# Shaping a minibinder for a DUF559 domain-containing protein

The target is a DUF559 domain-containing protein from Myxococcota.

Target sequence: MARIRRSHLSAIATQLRHAPTFGEAALWEELRSAKLGVTFRRQVPLRGFIVDFYASRARLVVEVDGGYHVERATADARRDRALERAGFRVLRLSEELVVTRREEAVAQVRVALVE

Starting binder, the first template: MLSEAERRRREVVERFFSAHKERFLAFLKAGGTLEELVELIRKKAGGFPELTKEAKEELEKFLAEQ

Predicted structure:
Amino acid sequence: MARIRRSHLSAIATQLRHAPTFGEAALWEELRSAKLGVTFRRQVPLRGFIVDFYASRARLVVEVDGGYHVERATADARRDRALERAGFRVLRLSEELVVTRREEAVAQVRVALVE
Amino acid sequence: MLSEAERRRREVVERFFSAHKERFLAFLKAGGTLEELVELIRKKAGGFPELTKEAKEELEKFLAEQ
Repeated sequence: MARIRRSHLSAIATQLRHAPTFGEAALWEELRSAKLGVTFRRQVPLRGFIVDFYASRARLVVEVDGGYHVERATADARRDRALERAGFRVLRLSEELVVTRREEAVAQVRVALVE
Repeated sequence: MLSEAERRRREVVERFFSAHKERFLAFLKAGGTLEELVELIRKKAGGFPELTKEAKEELEKFLAEQ
């Protein structure tokens, strides 16, 4: 049988690279299928950013924070301010919270949905 | 005995491997290296050290089963 070609390897790598992080996958299981009463979309382009999760009825962006680097925190703050100036509310959840205390993460999303 | 936090971390890691098992095998069969696969999976742990460790352990188990 023929080996999978180099272009196929690149396609597989791209699929894996774009797969959700562990925290994103964990949170999606709680948000999908309107489980919280509103539809969330994943990987939504908003104002030049791609956001993890978006509920349009609430204008709510939910981000799962996957790192600790100072440079990332600064860029995240600029991004959050830009989205907030555009009229979106931004909830940022740590991956640790989402993975290990998921019910608490979901509770924060529920609160954000009604604020 | 695993703590609840450790149990939940391992559950998330195991689901990821279950969901992507065939892609991991296809990647290696296409000539992808183990080092490349480790790095792709490491990025899914998002800098969370315990998840990174658990993901590496699950990859080792996965490869041992092949």

All structures and binding changes described here are computational predictions, not experimental observations.

## Around target F22 and the L9–R17 helix

Binder L51, in helix 3, rests against target F22 and E95. What does L51V do?

Prediction: The design ranks far worse than the template. V51 still meets F22 but loses E95, which suggests that valine is too short to fill this space.

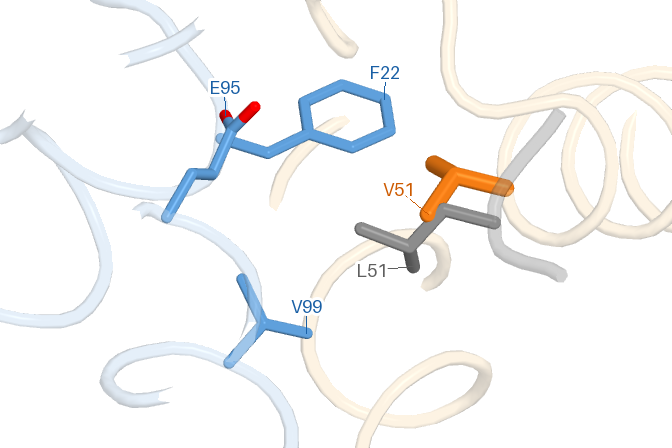
L51V beside target F22, E95 and V99, with the old side chain in gray, the new one in orange and target residues in blue. Each close-up shows one of several predicted models, with close polar atoms joined by dashes; the description keeps to bonds found in a majority of the models.

Binder A5 touches target T100. Binder K44 hydrogen-bonds to the backbone of target L16, R17 and A19 and lies along A19, T21 and F22. How does A5Q with K44A fare?

Prediction: The pair is predicted to weaken binding. Q5 still touches T100, while A44 retains only its packing and main-chain hydrogen bond with F22. Lysine's amine suits the exposed carbonyls at the end of a helix, so its loss is the likelier cause, though neither substitution is isolated.

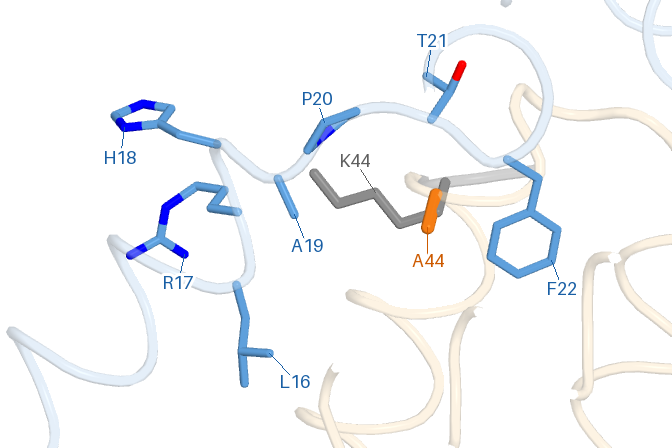
K44A alongside the target segment from L16 to F22.

Binder R23 hydrogen-bonds to target Q15 and leans on L16, while binder A55 contacts target F22. What follows from R23H plus A55L?

Prediction: Predicted affinity decreases sharply. H23 keeps L16 but loses the bond to Q15. L55 contacts F22, but binder V13 no longer does. The missing hydrogen bond, crowding around F22, or both could be responsible.

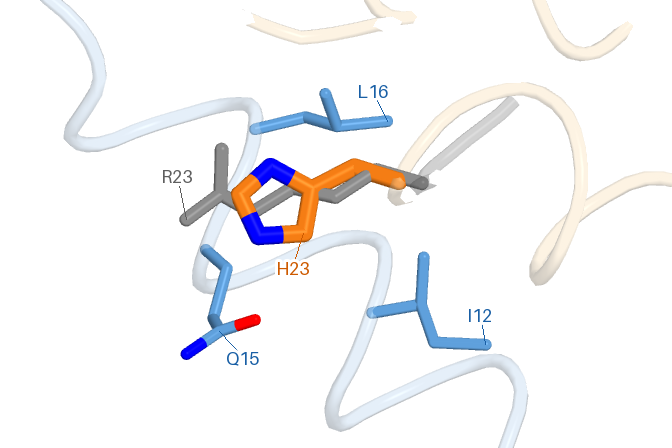
R23H with target I12, Q15 and L16.

Binder F27 covers L9, I12 and A13 on the target helix, and binder L51 sits against target F22 and E95. What happens with F27L and L51Q together?

Prediction: This design ranks much lower, and no reliable bound arrangement emerges, so its contacts cannot be read. Shrinking one hydrophobic side chain while making another polar may undermine two separate patches.

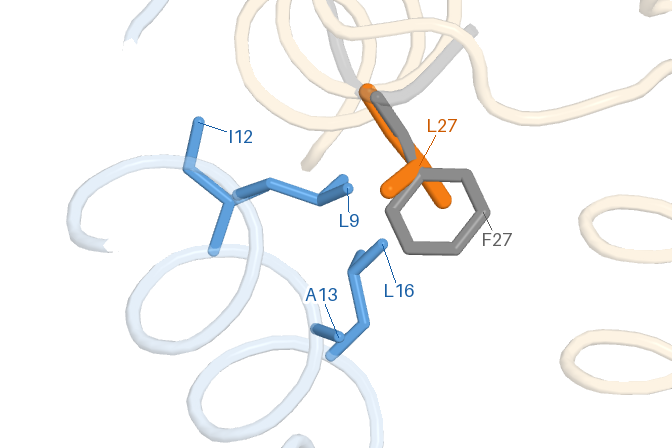
F27L near target L9, I12, A13 and L16.

## The patch spanning target F22 and E95–T100

Binder R9 lies against target V99 and T100, and binder H20 against target L16. Where does a design with R9W and H20I rank?

Prediction: It ranks far below the template and cannot be placed on the target with confidence. Both substitutions exchange polar side chains for differently shaped hydrophobic ones, but there are no dependable contacts to show which matters.

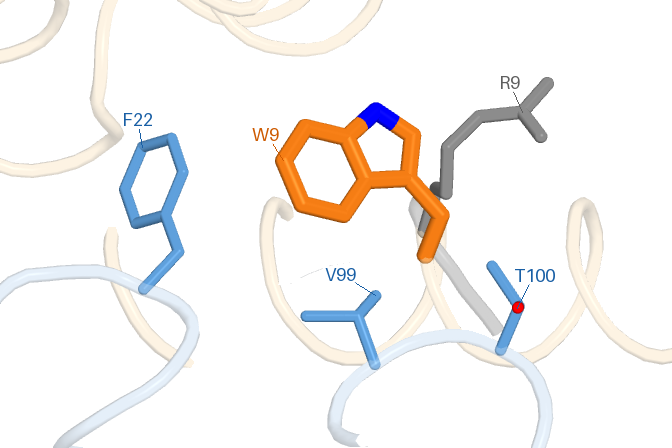
R9W overlaid on the template's pose, with target F22, V99 and T100.

Binder L51 offers a nonpolar surface to target F22 and E95. What is the effect of L51E?

Prediction: The design underperforms in silico. E51 contacts target F22 and V99 but brings a negative charge close to E95, and the main-chain hydrogen bond from binder G46 to target G67 disappears. Charge repulsion in a partly hydrophobic site is a plausible cost.

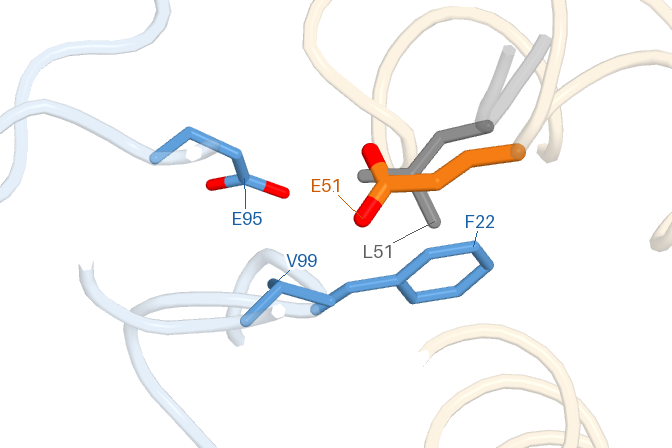
L51E among target F22, E95 and V99.

In binder helix 1, A5 touches target T100 and V12 nestles against target F22 and V99. How do A5V and V12A act together?

Prediction: They are predicted to weaken binding greatly. V5 keeps T100, but A12 hardly reaches either of its partners, and binder R9 loses V99 and T100. A gap left at position 12 seems the likelier explanation, although A5V may contribute.

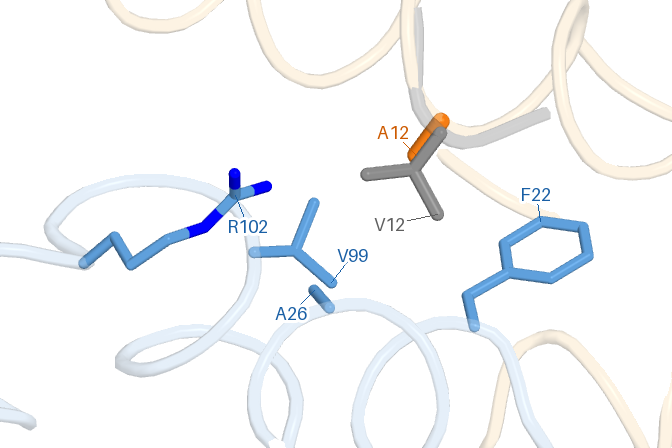
V12A with target F22, A26, V99 and R102.

L51Y puts an aromatic ring where the binder's leucine meets target F22 and E95. How does it compare with the template?

Prediction: It ranks much worse. Y51 contacts F22 and V99, while binder A55 loses F22 and binder K44 loses its bond to the target L16 backbone. The ring probably displaces its neighbors. Taken with valine and glutamate, this suggests that leucine's size and neutrality both matter.

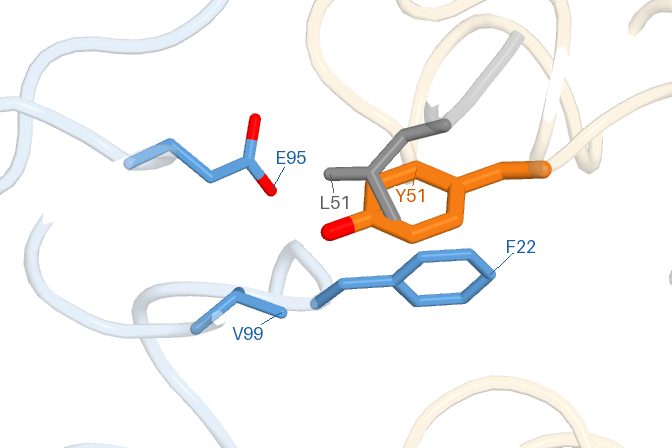
L51Y next to target F22, E95 and V99.

## Target L16 and its neighbors

Binder F24, in helix 1, presses against target L16. What does F24M do?

Prediction: Predicted affinity increases, and this design becomes the template. M24 keeps the L16 contact, and binder R23 now packs against target Q15 as well as hydrogen-bonding to it. Flexible methionine may let the helices settle together more comfortably than a rigid ring does.

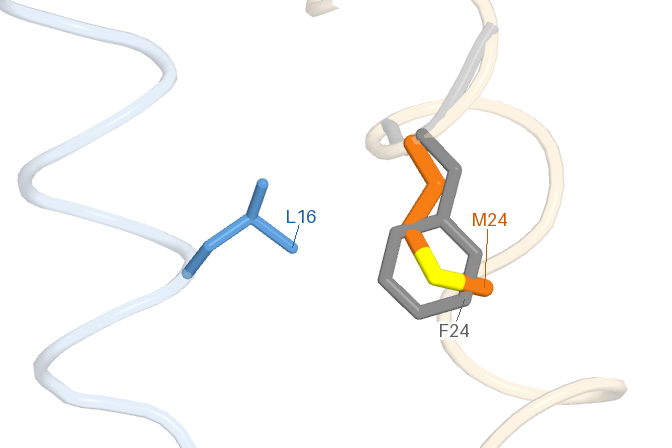
F24M beside target L16.

Binder G31, in the loop after helix 1, only grazes target L9. What comes of G31I?

Prediction: The design ranks far lower than the template, with no trustworthy model of the complex. Glycine permits backbone turns that isoleucine strains to adopt, so the loop may be distorted, or the side chain may lack room. Contacts cannot settle this.

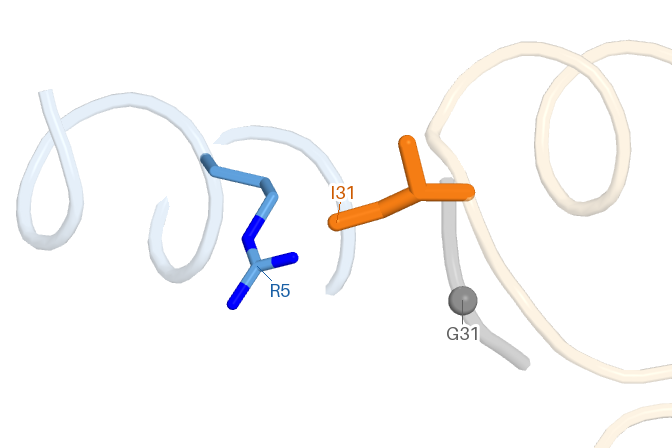
G31I superimposed on the template's pose, near target R5.

In binder helix 2, L37 brushes target L16 and L40 sits against it. How does L37H with L40I fare?

Prediction: The design underperforms badly in silico. H37 and I40 both contact L16, but binder M24 no longer does. A polar ring and a differently branched side chain may disturb this hydrophobic cluster, though their effects cannot be separated.

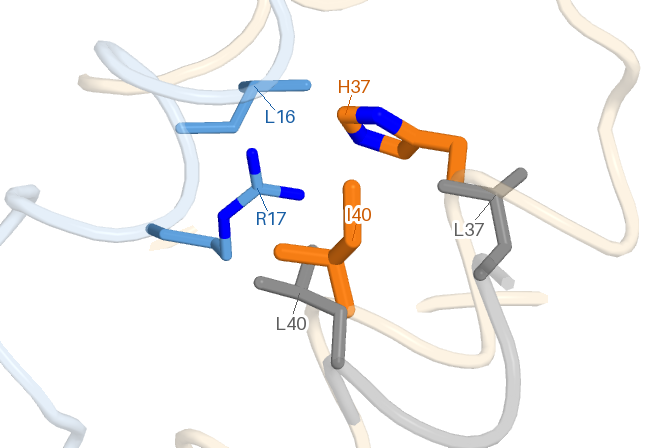
L40I and L37H with target L16 and R17.

In the current template, binder H20 makes only glancing contact with target L16 and A19. What does H20Y change?

Prediction: Predicted affinity is essentially unchanged, and the template keeps H20. Y20 settles against L16 and A19, but binder R23 loses its hydrogen bond to target Q15 and binder M24 loses L16. The gains and losses appear to cancel.

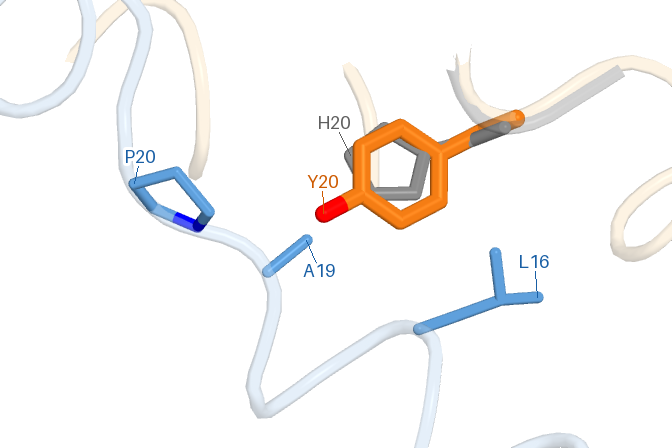
H20Y near target L16, A19 and P20.

Binder M24 reaches across to target L16. Where does M24V rank?

Prediction: It ranks lower. V24 scarcely reaches L16, and a new contact between binder F48 and target E95 does not make up the difference. Both phenylalanine and methionine span this gap, so valine is probably too short.

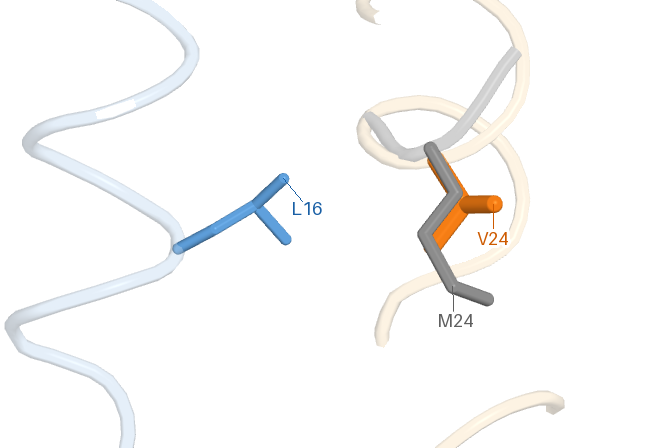
M24V opposite target L16.

## Across the interface, from target Q15 to E103

Binder V13 sits against the ring of target F22. What is the result of V13F?

Prediction: The substitution is predicted to weaken binding substantially. F13 still contacts F22, and binder R9 trades target V99 for a salt bridge with E96. Meanwhile, target L16 loses its contact with binder M24 and its backbone bond with binder K44. The extra bulk may lever the binder out of position.

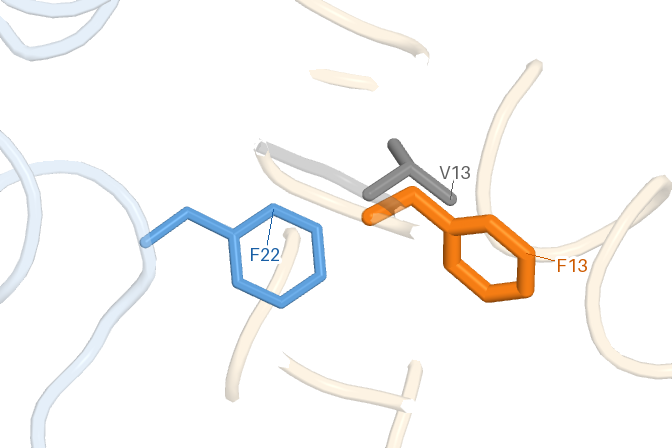
V13F beside target F22.

Binder R23 hydrogen-bonds to target Q15 and packs against Q15 and L16, whereas binder E50 has no lasting contact with the target. What do R23Q and E50G do together?

Prediction: Predicted affinity decreases steeply. Q23 keeps only L16, binder M24 loses L16, and G50 remains out of contact. Like histidine, glutamine seems too short to engage Q15, but glycine could also destabilize helix 3, so the cause stays open.

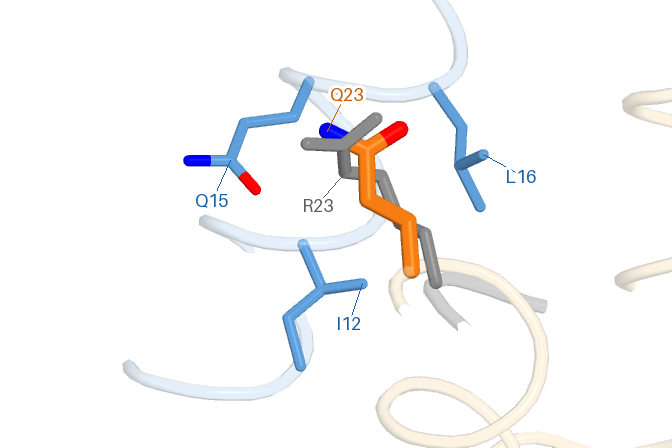
R23Q with target I12, Q15 and L16.

Binder V12 contacts both F22 and V99 of the target. How does V12L fare?

Prediction: This design ranks far worse. L12 keeps V99 but meets target A26 in place of F22, and binder R8 stops packing against target T100. Together with the design containing V12A, this points to a space sized for valine.

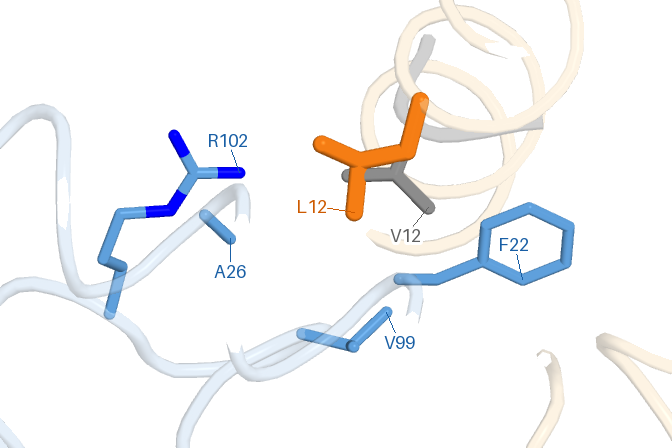
V12L among target F22, A26, V99 and R102.

Binder F48, in the loop before helix 3, lies against target E96, while binder T52 makes no consistent target contact. What follows from F48S plus T52M?

Prediction: The design outperforms the template in silico, and both substitutions are carried forward. S48 just skims target Y68 and E95, and M52 has no persistent partner on the target. Binder L51 gains target V99 as binder R9 loses it. Removing a bulky ring beside acidic residues may help, or methionine may adjust helix 3, but the contacts do not clearly explain the gain or credit either substitution.

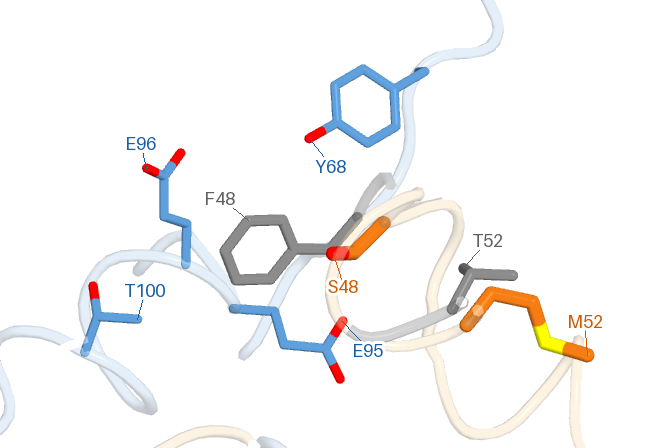
F48S and T52M with target Y68, E95, E96 and T100.

Binder R8 rests on target T100 and forms a salt bridge with E103, while binder M24 touches target L16. What happens with R8Q and M24I?

Prediction: The pair ranks lower than the template. Q8 keeps T100 and exchanges the salt bridge for a hydrogen bond to the target R102 backbone, while I24 makes only marginal contact with L16. Binder E11 gains a salt bridge to R102, but binder V12 loses target V99. Isoleucine seems to share valine's limited reach at position 24, though losing the E103 pairing may also count.

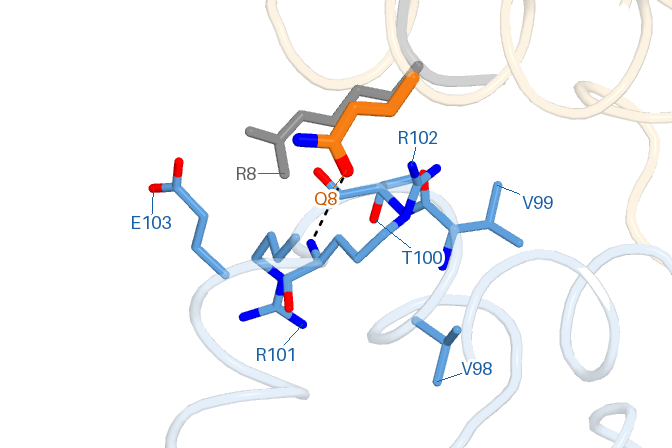
R8Q alongside the target segment from V98 to E103.

Binder F16 meets target F22, one aromatic residue against another. What does F16I do?

Prediction: It is predicted to weaken binding. I16 touches target F22 and A25, binder R9 regains target V99, and binder V12 adds target A26. These added contacts do not account for the decline; perhaps an aromatic ring fits F22 better than a branched aliphatic chain.

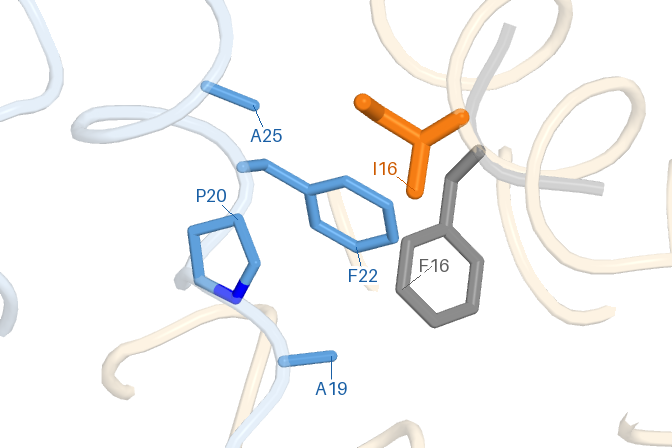
F16I near target A19, P20, F22 and A25.

## The interface as a whole

The best design carries F24M, F48S and T52M. It ranks far higher than the starting binder, and its interface is modelled with confidence.

Its sequence: MLSEAERRRREVVERFFSAHKERMLAFLKAGGTLEELVELIRKKAGGSPELMKEAKEELEKFLAEQ

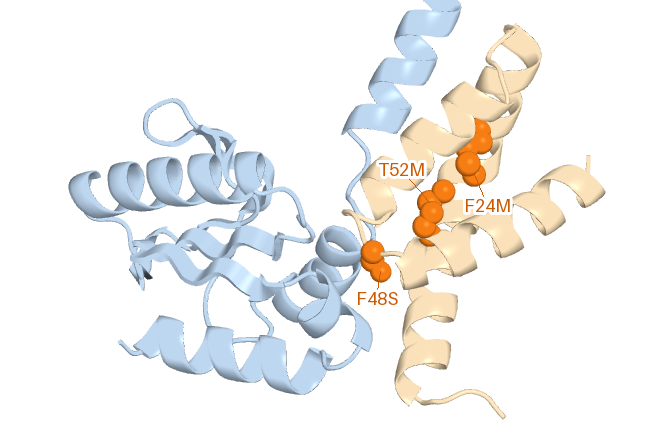
The final complex, with the target in pale blue, the binder in pale orange and the substituted side chains M24, S48 and M52 as orange spheres.

The predictions favor a closely fitted hydrophobic cradle for target F22, formed by binder V12, V13, F16, A45, L51 and A55. They prefer valine at 12 and 13, phenylalanine over isoleucine at 16, and leucine at 51 over smaller, larger or acidic alternatives.

Along the target helix from L9 to R17, binder M24, F27, A30 and L40 supply the nonpolar surface, with position 24 apparently best served by a long, flexible side chain. Long, positively charged binder residues provide the polar links: K44 to the backbone at the end of that helix, R23 to target Q15, and R8 to target E103. Support for these three and for F27 is less direct, since each is replaced only alongside another residue. At the binder's edge, S48 and M52 are favored as a pair.

The predictions argue against crowding or underfilling the space around target F22, placing a negative charge beside target E95, using short branched residues at binder position 24, and replacing the binder's loop glycine G31 with isoleucine. They give little reward for new contacts that come at the expense of the existing fit around target F22 and L16.